Scientist: What is the target?

Colleague: A D-alanyl-D-alanine carboxypeptidase family protein from Gammaproteobacteria, possibly just one domain of it. The site combines a helix, short strands and nearby loops.

Scientist: The target sequence is: MTRAGRVPVADATAPARCDAAQRALAVAAARELGVPRDYGRTRALRLQREPRALTPIGTDVHGRVQWLEPRAARAFLRMHASALDDGVVLDVVSAFRSASYQLGILQRKRERGESIEQILAVSAAPGYSEHHSGRALDLTTPGYPALEEAFEHSPAFAWLMREAGRFRFHLSYARDNRHGIAYEPWHWCWRSR

The starting binder, a nanobody, is: EVQLVESGGGLVQAGGFLRLSCELRGSTSRIFTMAWFRQAPGKEREFVAGMVSNGNSVEFVKGRFTISRDNAKSTVYLQMSSLKPEDTAIYFCARGDGLFIPLSVDNYDYWGRGTQVTVSS

Structure prediction before any mutation:
């Protein structure tokens, strides 16, 4: 009998959020790692405010507790239940990420020799990721590897394209999107309107 | 077709131990989530512990409850230790598909009838 990690969700501490000053520091550090000064303008991406409150939604495919801002959390759990009723499984790969957390990812990729251009083709720079808002999710379904374009061929993706709008979740990075980010069929973001 | 049968509840003194069992009967996929919820008198049903068929697990009761499984018997267990009167509740087993372990009752599609656990002082 093998036991994976334990995360008691009721006792889990919400991830630290960056305030405006901490976000500015993460953005400045990202510029030192090669992010262009005019990145937001040229990619049509906005700096993301981090939420004051987070609601735990459950554990992801790696056994880690994931969090969304309270309204997005409620919407996702309703969407997940609705998908289940239709025989569709939605698994969570990731949700909230702070700007500081995203900076750490950028740092490690740079240390491994990835160019800034390669990194920014597949992810938003620290401060500009929708995951910072607590409204974005990376999703998958059984039989499909996480964070791969093959997800677009899944019954879950077909369901999301038909039904996610009812829950105010939208695909942020379609093919040839104006943000210069590679196609991400797994990335869905809640909008209040 | 899919049935969940809980057993192992009962009356126990504070500080005692119980092991709850949940047998999954009927056809099932290879990838699924099993969870224990509990409902105390006058309260909402709350998540206690969950695990996926591939071994990841989460437990809410700080170091006192452990979820485990026996795939050969299609059975999931909740080992309960250091029981307190506030653990008195009906304990329900639930099943969902996939690897995500949601915290809400609405996100599980099969439920057992429940087993009563009563912890006396």
């Amino acid at each position: 009998m093998t036991r994976a990690g334990r995360v008691p969700v009721a006792d889990a501490t919400a991830p630290a959020r960056c305030d405006a000053a901490q976000r500015a520091l993460a953005v400045a550090a990202a510029r030192e790692l090669g992010v262009p000064r005019d990145y937001g303008r040229t990619r049509a991406l906005r700096l993301q405010r981090e939420p004051r409150a987070l609601t735990p939604i459950g554990t992801d495919v790696h056994g880690r507790v994931q969090w969304l801002e309270p309204r997005a959390a409620r919407a996702f759990l309703r969407m997940h239940a609705s998908a289940l009723d239709d025989g569709v499984v939605l698994d969570v790969v990731s949700a909230f990420r702070s700007a500081s957390y995203q900076l750490g990812i950028l740092q490690r990729k740079r240390e491994r020799g990835e160019s800034i251009e390669q990194i920014l083709a597949v992810s938003a720079a620290p401060g500009y990721s929708e995951h910072h808002s607590g409204r974005a999710l990376d999703l998958t379904t059984p039989g499909y590897p996480a964070l791969e374009e093959a997800f677009e061929h899944s019954p879950a993706f077909a369901w999301l394209m038909r039904e996610a709008g009812r829950f105010r979740f939208h695909l942020s990075y379609a093919r040839d999107n104006r943000h210069g980010i590679a196609y991400e069929p797994w990335h869905w973001c809640w909008r209040s309107r | 077709e899919v049935q969940l049968v809980e057993s192992g509840g009962g009356l126990v003194q504070a500080g005692g131990f119980l092991r709850l069992s949940c047998e999954l009967r009927g056809s099932t996929s290879r990838i699924f989530t099993m969870a224990w919820f509990r409902q105390a008198p006058g309260k909402e049903r709350e998540f206690v512990a969950g695990m996926v068929s591939n071994g990841n697990s989460v437990e809410f009761v700080k170091g006192r409850f452990t979820i485990s499984r026996d795939n050969a018997k299609s059975t999931v267990y909740l080992q309960m230790s250091s029981l307190k009167p506030e653990d008195t509740a009906i304990y329900f087993c639930a099943r969902g598909d996939g690897l995500f372990i949601p915290l809400s009752v609405d996100n599980y599609d099969y439920w057992g009838r429940g087993t009563q656990v009563t912890v006396s002082s």

How do they meet?

Colleague: Numbering each chain sequentially, the binder's CDR3 loop lies against the target's Pro56 to Thr59 strand, Asp91 and Val92, and the helix bearing Leu77 and His80. CDR2 reaches target Val61, and the framework meets target Val9 and Asp11. All structures and binding changes here are computational predictions, not observations. Each mutant is compared with the reference, the best design so far.

Scientist: What happens on swapping serine 57 to aspartate, in CDR2?

Colleague: That is expected to reduce affinity sharply. Ser57 has no stable contact with the target, yet the mutant cannot be placed reliably. The new charge may disturb CDR2, but the contacts don't explain the loss.

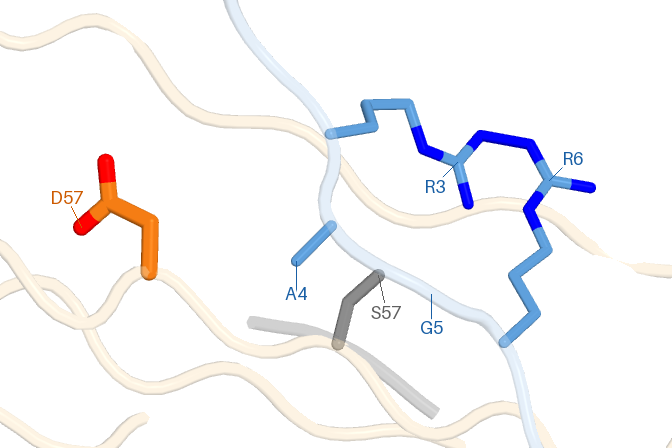
Serine 57 to aspartate, overlaid on the reference pose near target Arg3 to Arg6, with the old side chain gray, the new one orange and target residues blue. Throughout, dashed lines are the polar contacts of just the one model drawn; a bond that most other predictions lack is treated as absent in the text.

Scientist: And aspartate 97 to lysine with asparagine 107 to arginine, both in CDR3?

Colleague: A large drop in affinity is expected. Binder Asp97 rests on target Val89, while Asn107 hydrogen-bonds to the target's Leu77 backbone and His80. With the long, positive replacements, no trustworthy pose emerges. Arginine may overshoot partners that suit a short amide, though either swap could be responsible.

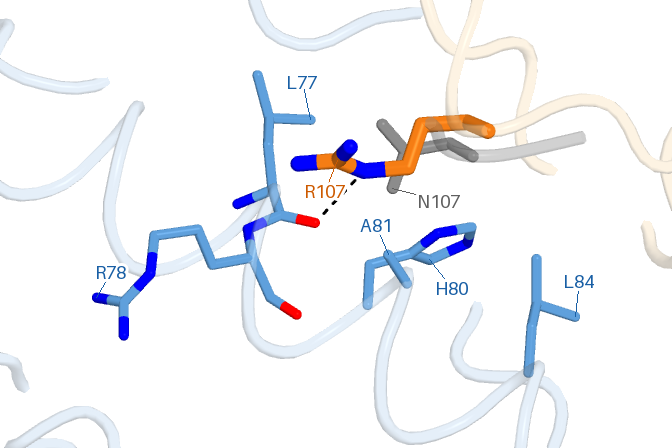
Asparagine 107 to arginine, with target Leu77, Arg78, His80, Ala81 and Leu84.

Scientist: How about phenylalanine 32 to tyrosine in CDR1, plus serine 104 to valine in CDR3?

Colleague: This pair is expected to enhance affinity, and it becomes the reference. Neither ring at binder position 32 holds a target contact. Ser104 has none either, but Val104 grazes target Leu77, and binder Asp109 now settles against target Leu84. A nonpolar group plausibly suits that leucine-bearing helix, but neither swap can be credited alone.

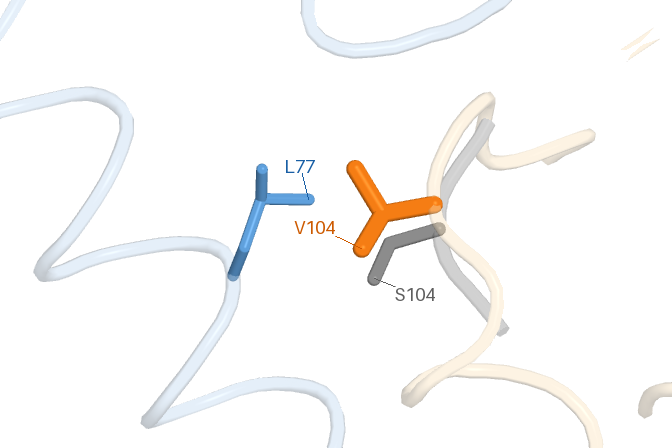
Serine 104 to valine, beside target Leu77.

Scientist: What does asparagine 107 to alanine do?

Colleague: Expected affinity falls steeply. Binder Asn107 leans on target His80 besides hydrogen-bonding to it and to the Leu77 backbone. Alanine's methyl group cannot form such bonds, and the mutant's placement is uncertain. The amide probably fastens CDR3 to the helix.

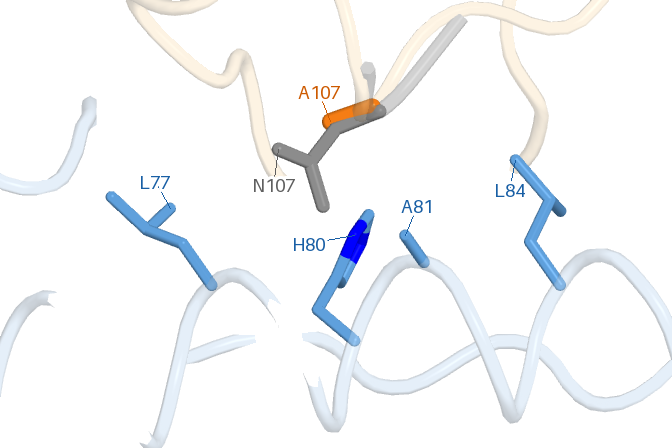
Asparagine 107 to alanine, with target Leu77, His80, Ala81 and Leu84.

Scientist: And leucine 103 to phenylalanine, also in CDR3?

Colleague: It is expected to reduce affinity greatly. Binder Leu103 lies over target Pro56, Ile57 and Gly58, with a backbone hydrogen bond to Ile57. The mutant has no convincing pose. Perhaps the loop, as it stands in this reference, cannot seat the larger, rigid ring.

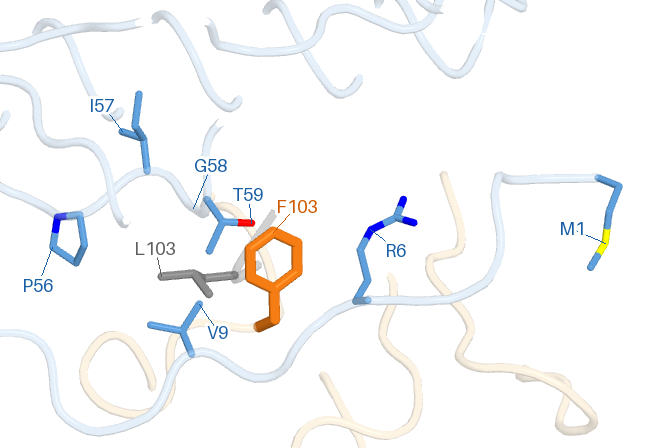
Leucine 103 to phenylalanine, with target Met1, Arg6, Val9 and Pro56 to Thr59.

Scientist: What about phenylalanine 100 to valine, in the same loop?

Colleague: Much lower affinity is expected. Binder Phe100 nestles among target Ile57, Gly58, Thr59, Phe76, His80, Asp91 and Val92, and its backbone hydrogen-bonds to Asp91. Valine is nonpolar too, but probably too small to bridge the strands and helix, and no dependable pose remains.

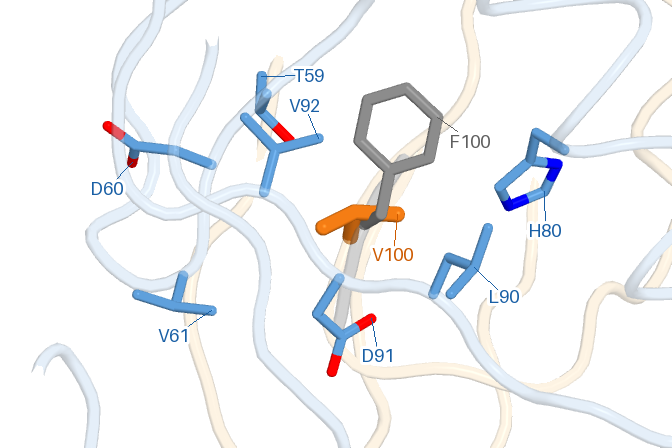
Phenylalanine 100 to valine, overlaid on the reference pose with target Thr59 to Val61, His80 and Leu90 to Val92.

Scientist: Suppose we swap glycine 98 to arginine and phenylalanine 100 to arginine.

Colleague: Together they are expected to reduce affinity severely, and the binder's position becomes unclear. Binder Gly98 only brushes target Val89, Asp91 and Pro142, so arginine might crowd that spot. At 100, a flexible, charged chain seems a poor substitute for the enclosed ring. Their separate effects are unknown.

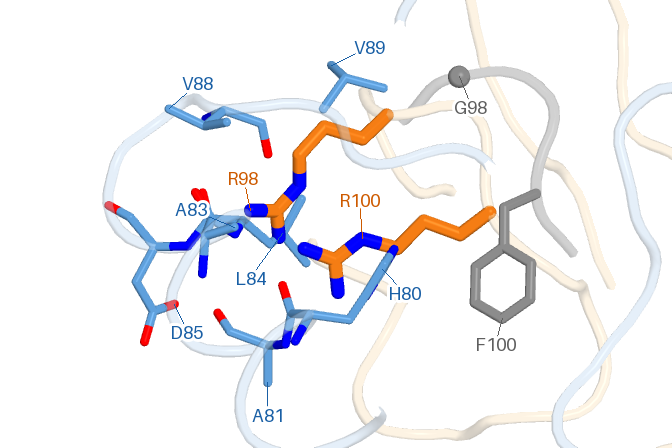
Glycine 98 and phenylalanine 100 to arginine, overlaid on the reference pose near target His80, Leu84, Asp85 and Val89.

Scientist: How does glycine 96 to valine fare, near the start of CDR3?

Colleague: Affinity is expected to rise, so we carry it forward. Binder Gly96 makes no lasting contact, whereas Val96 presses against target Leu84. The pose shifts, and binder Asp109 loses its contact with that leucine. Valine is likely the better partner for a hydrophobic side chain.

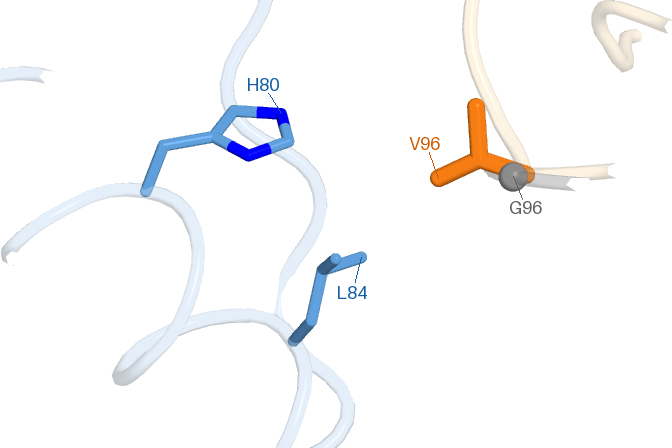
Glycine 96 to valine, with target His80 and Leu84.

Scientist: And next door, aspartate 97 to proline?

Colleague: The swap is expected to enhance affinity and joins the reference. Binder Asp97 by now only skims target Val89. Pro97 sits against both Val89 and Leu84, and binder Asp109 regains Leu84. Replacing a charge with a nonpolar ring probably suits this greasy patch, and proline may also stiffen the loop.

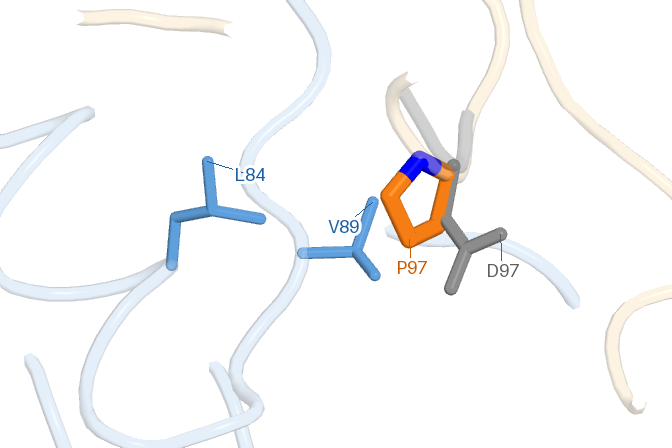
Aspartate 97 to proline, with target Leu84 and Val89.

Scientist: What comes of isoleucine 31 to methionine, in CDR1?

Colleague: It is expected to leave affinity about the same, so the reference stays. Either side chain just grazes target Pro142. Binder Ile101 picks up packing against target Thr59, without evident benefit.

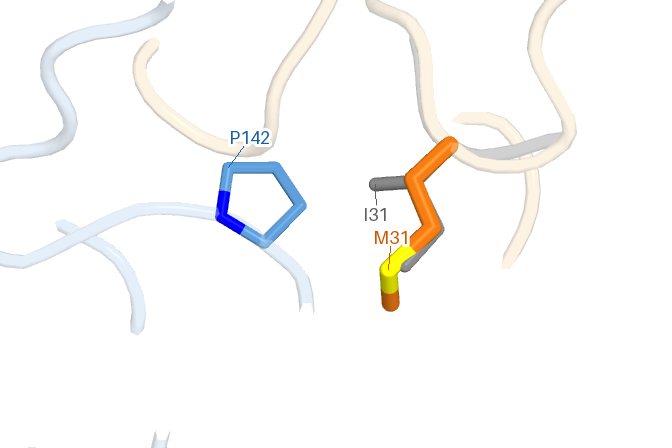
Isoleucine 31 to methionine, beside target Pro142.

Scientist: What does asparagine 107 to alanine do in this newer reference?

Colleague: Here too it is expected to reduce affinity substantially. There is a pose this time, showing binder Ala107 in faint contact with target His80 and Leu84, without asparagine's hydrogen bonds or close packing. Binder Val104 packs against target Leu77, but Phe100 stops packing against target Asp91. The added nonpolar contacts apparently cannot replace the amide.

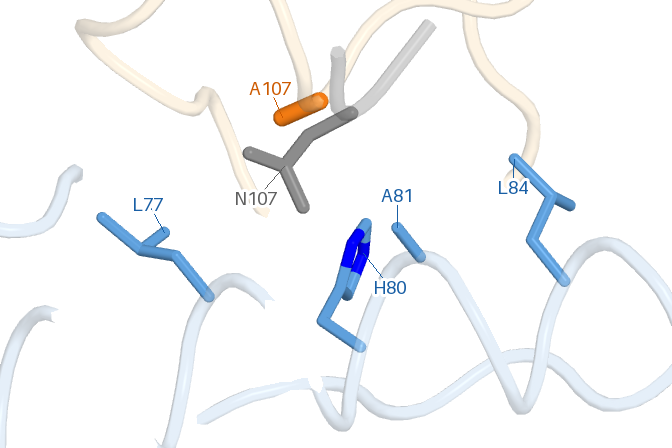
Asparagine 107 to alanine in the newer reference, with target Leu77, His80, Ala81 and Leu84.

Scientist: And isoleucine 101 to serine with aspartate 109 to isoleucine, both in CDR3?

Colleague: The expected result is a major loss of affinity, with no reliable pose. In the reference, binder Ile101 forms a backbone-to-backbone hydrogen bond with target Thr59, and Asp109 rests on target Leu84. Serine could keep that bond and isoleucine should suit leucine, so the contacts offer no clear explanation. One or both swaps may alter the loop's shape.

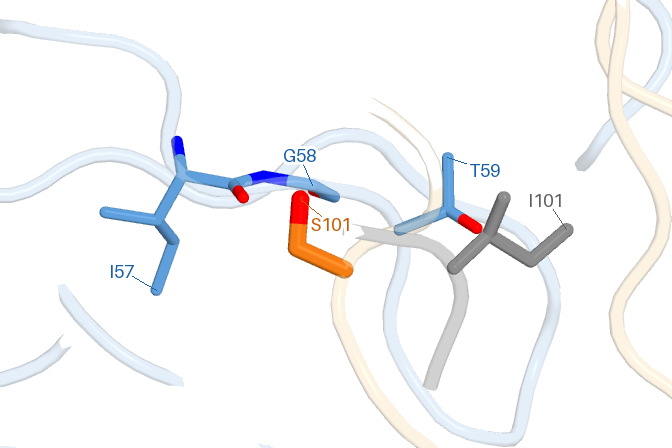
Isoleucine 101 to serine, overlaid on the reference pose with target Ile57, Gly58 and Thr59.

Scientist: How about leucine 103 to glycine?

Colleague: That is expected to reduce affinity markedly. Binder Leu103 now covers target Val9 as well as Pro56 to Gly58, and the mutant finds no credible placement. Glycine removes that cover and probably loosens the backbone beside the strand.

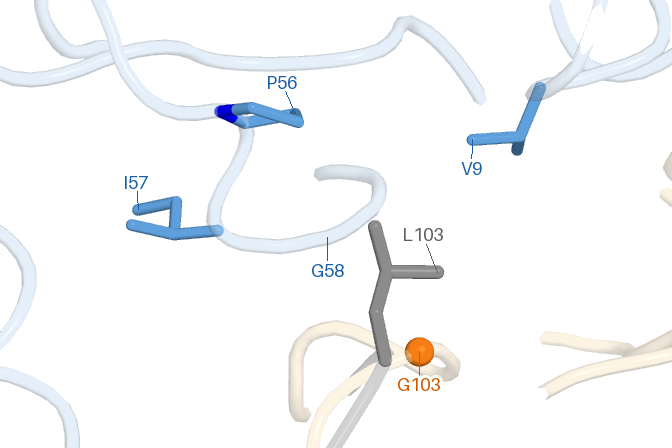
Leucine 103 to glycine, overlaid on the reference pose with target Val9 and Pro56 to Gly58.

Scientist: And leucine 103 to phenylalanine together with valine 105 to alanine?

Colleague: This mutant is expected to enhance affinity greatly and becomes the reference. The pose shifts. Binder Phe103 gives up target Val9 but spreads across Pro56 to Thr59 and Val65, with a backbone hydrogen bond to Ile57. Neither valine nor alanine at 105 holds a target contact.

The same phenylalanine fares badly earlier, so context matters. The smaller Ala105, the intervening Val96 and Pro97, or both may let the ring settle, but these mutants cannot separate the possibilities.

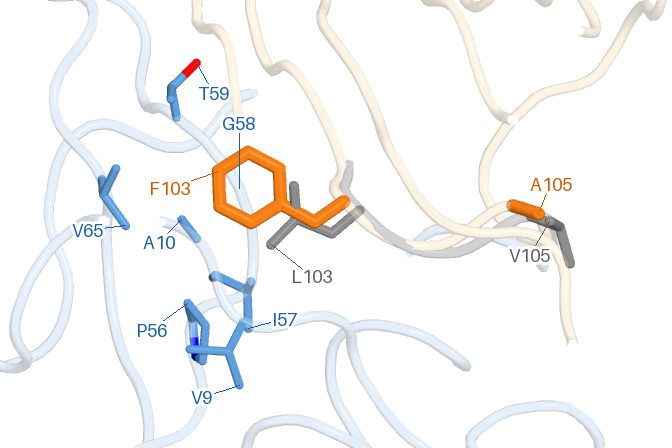
Leucine 103 to phenylalanine and valine 105 to alanine, with target Val9, Ala10, Pro56 to Thr59 and Val65.

Scientist: What about isoleucine 31 to leucine?

Colleague: No real change in affinity is expected, and the reference stands. Leucine, like isoleucine, only brushes target Pro142, while binder Phe60 loses contact with target Ala10. Position 31 seems too peripheral for similar side chains to matter.

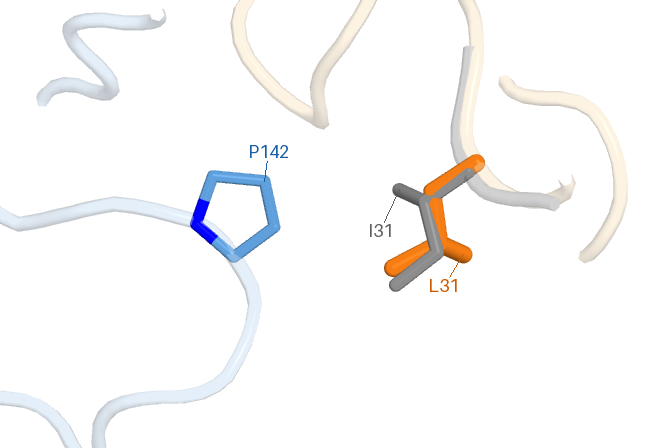
Isoleucine 31 to leucine, beside target Pro142.

Scientist: Which design comes out best overall?

Colleague: The one carrying Tyr32, Val96, Pro97, Phe103, Val104 and Ala105. Its modelled interface is confident, and its expected affinity is far above the starting binder's.

Its sequence is: EVQLVESGGGLVQAGGFLRLSCELRGSTSRIYTMAWFRQAPGKEREFVAGMVSNGNSVEFVKGRFTISRDNAKSTVYLQMSSLKPEDTAIYFCARVPGLFIPFVADNYDYWGRGTQVTVSS

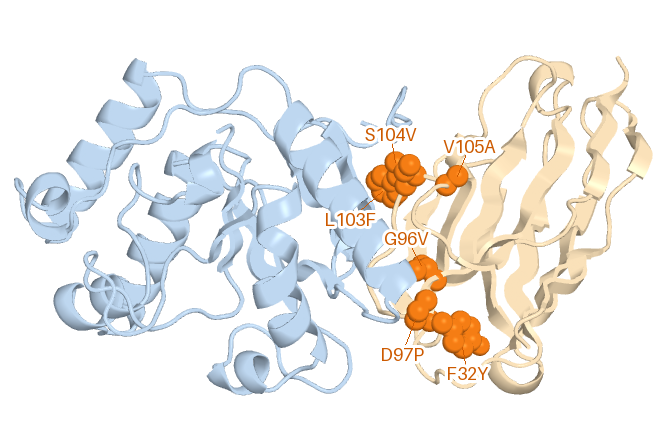
The whole final complex, with the target pale blue, the binder pale orange and side chains that differ from the start as orange spheres.

Scientist: So what does this target want from a binder?

Colleague: The predictions favor an interface carried by CDR3. They favor an aromatic ring at binder position 100, between the target's strands and helix, and asparagine at 107, bonding to target Leu77 and His80. Compact nonpolar residues at 96 and 97 suit target Leu84 and Val89. Position 103 needs a sizeable hydrophobe over the Pro56 strand, with phenylalanine favored only in the loop that also has Val96, Pro97 and Ala105.

The best design also has backbone hydrogen bonds from binder Leu99 and Phe100 to target Asp91, from Ile101 to Thr59 and from Phe103 to Ile57. Outside CDR3, binder Asn56, Phe60 and Lys62 meet target loops.

The predictions disfavor shrinking 100, 103 or 107, aspartate at 57, the paired positive swaps in CDR3, and Ser101 combined with Ile109. Similar hydrophobes at 31 offer no expected gain.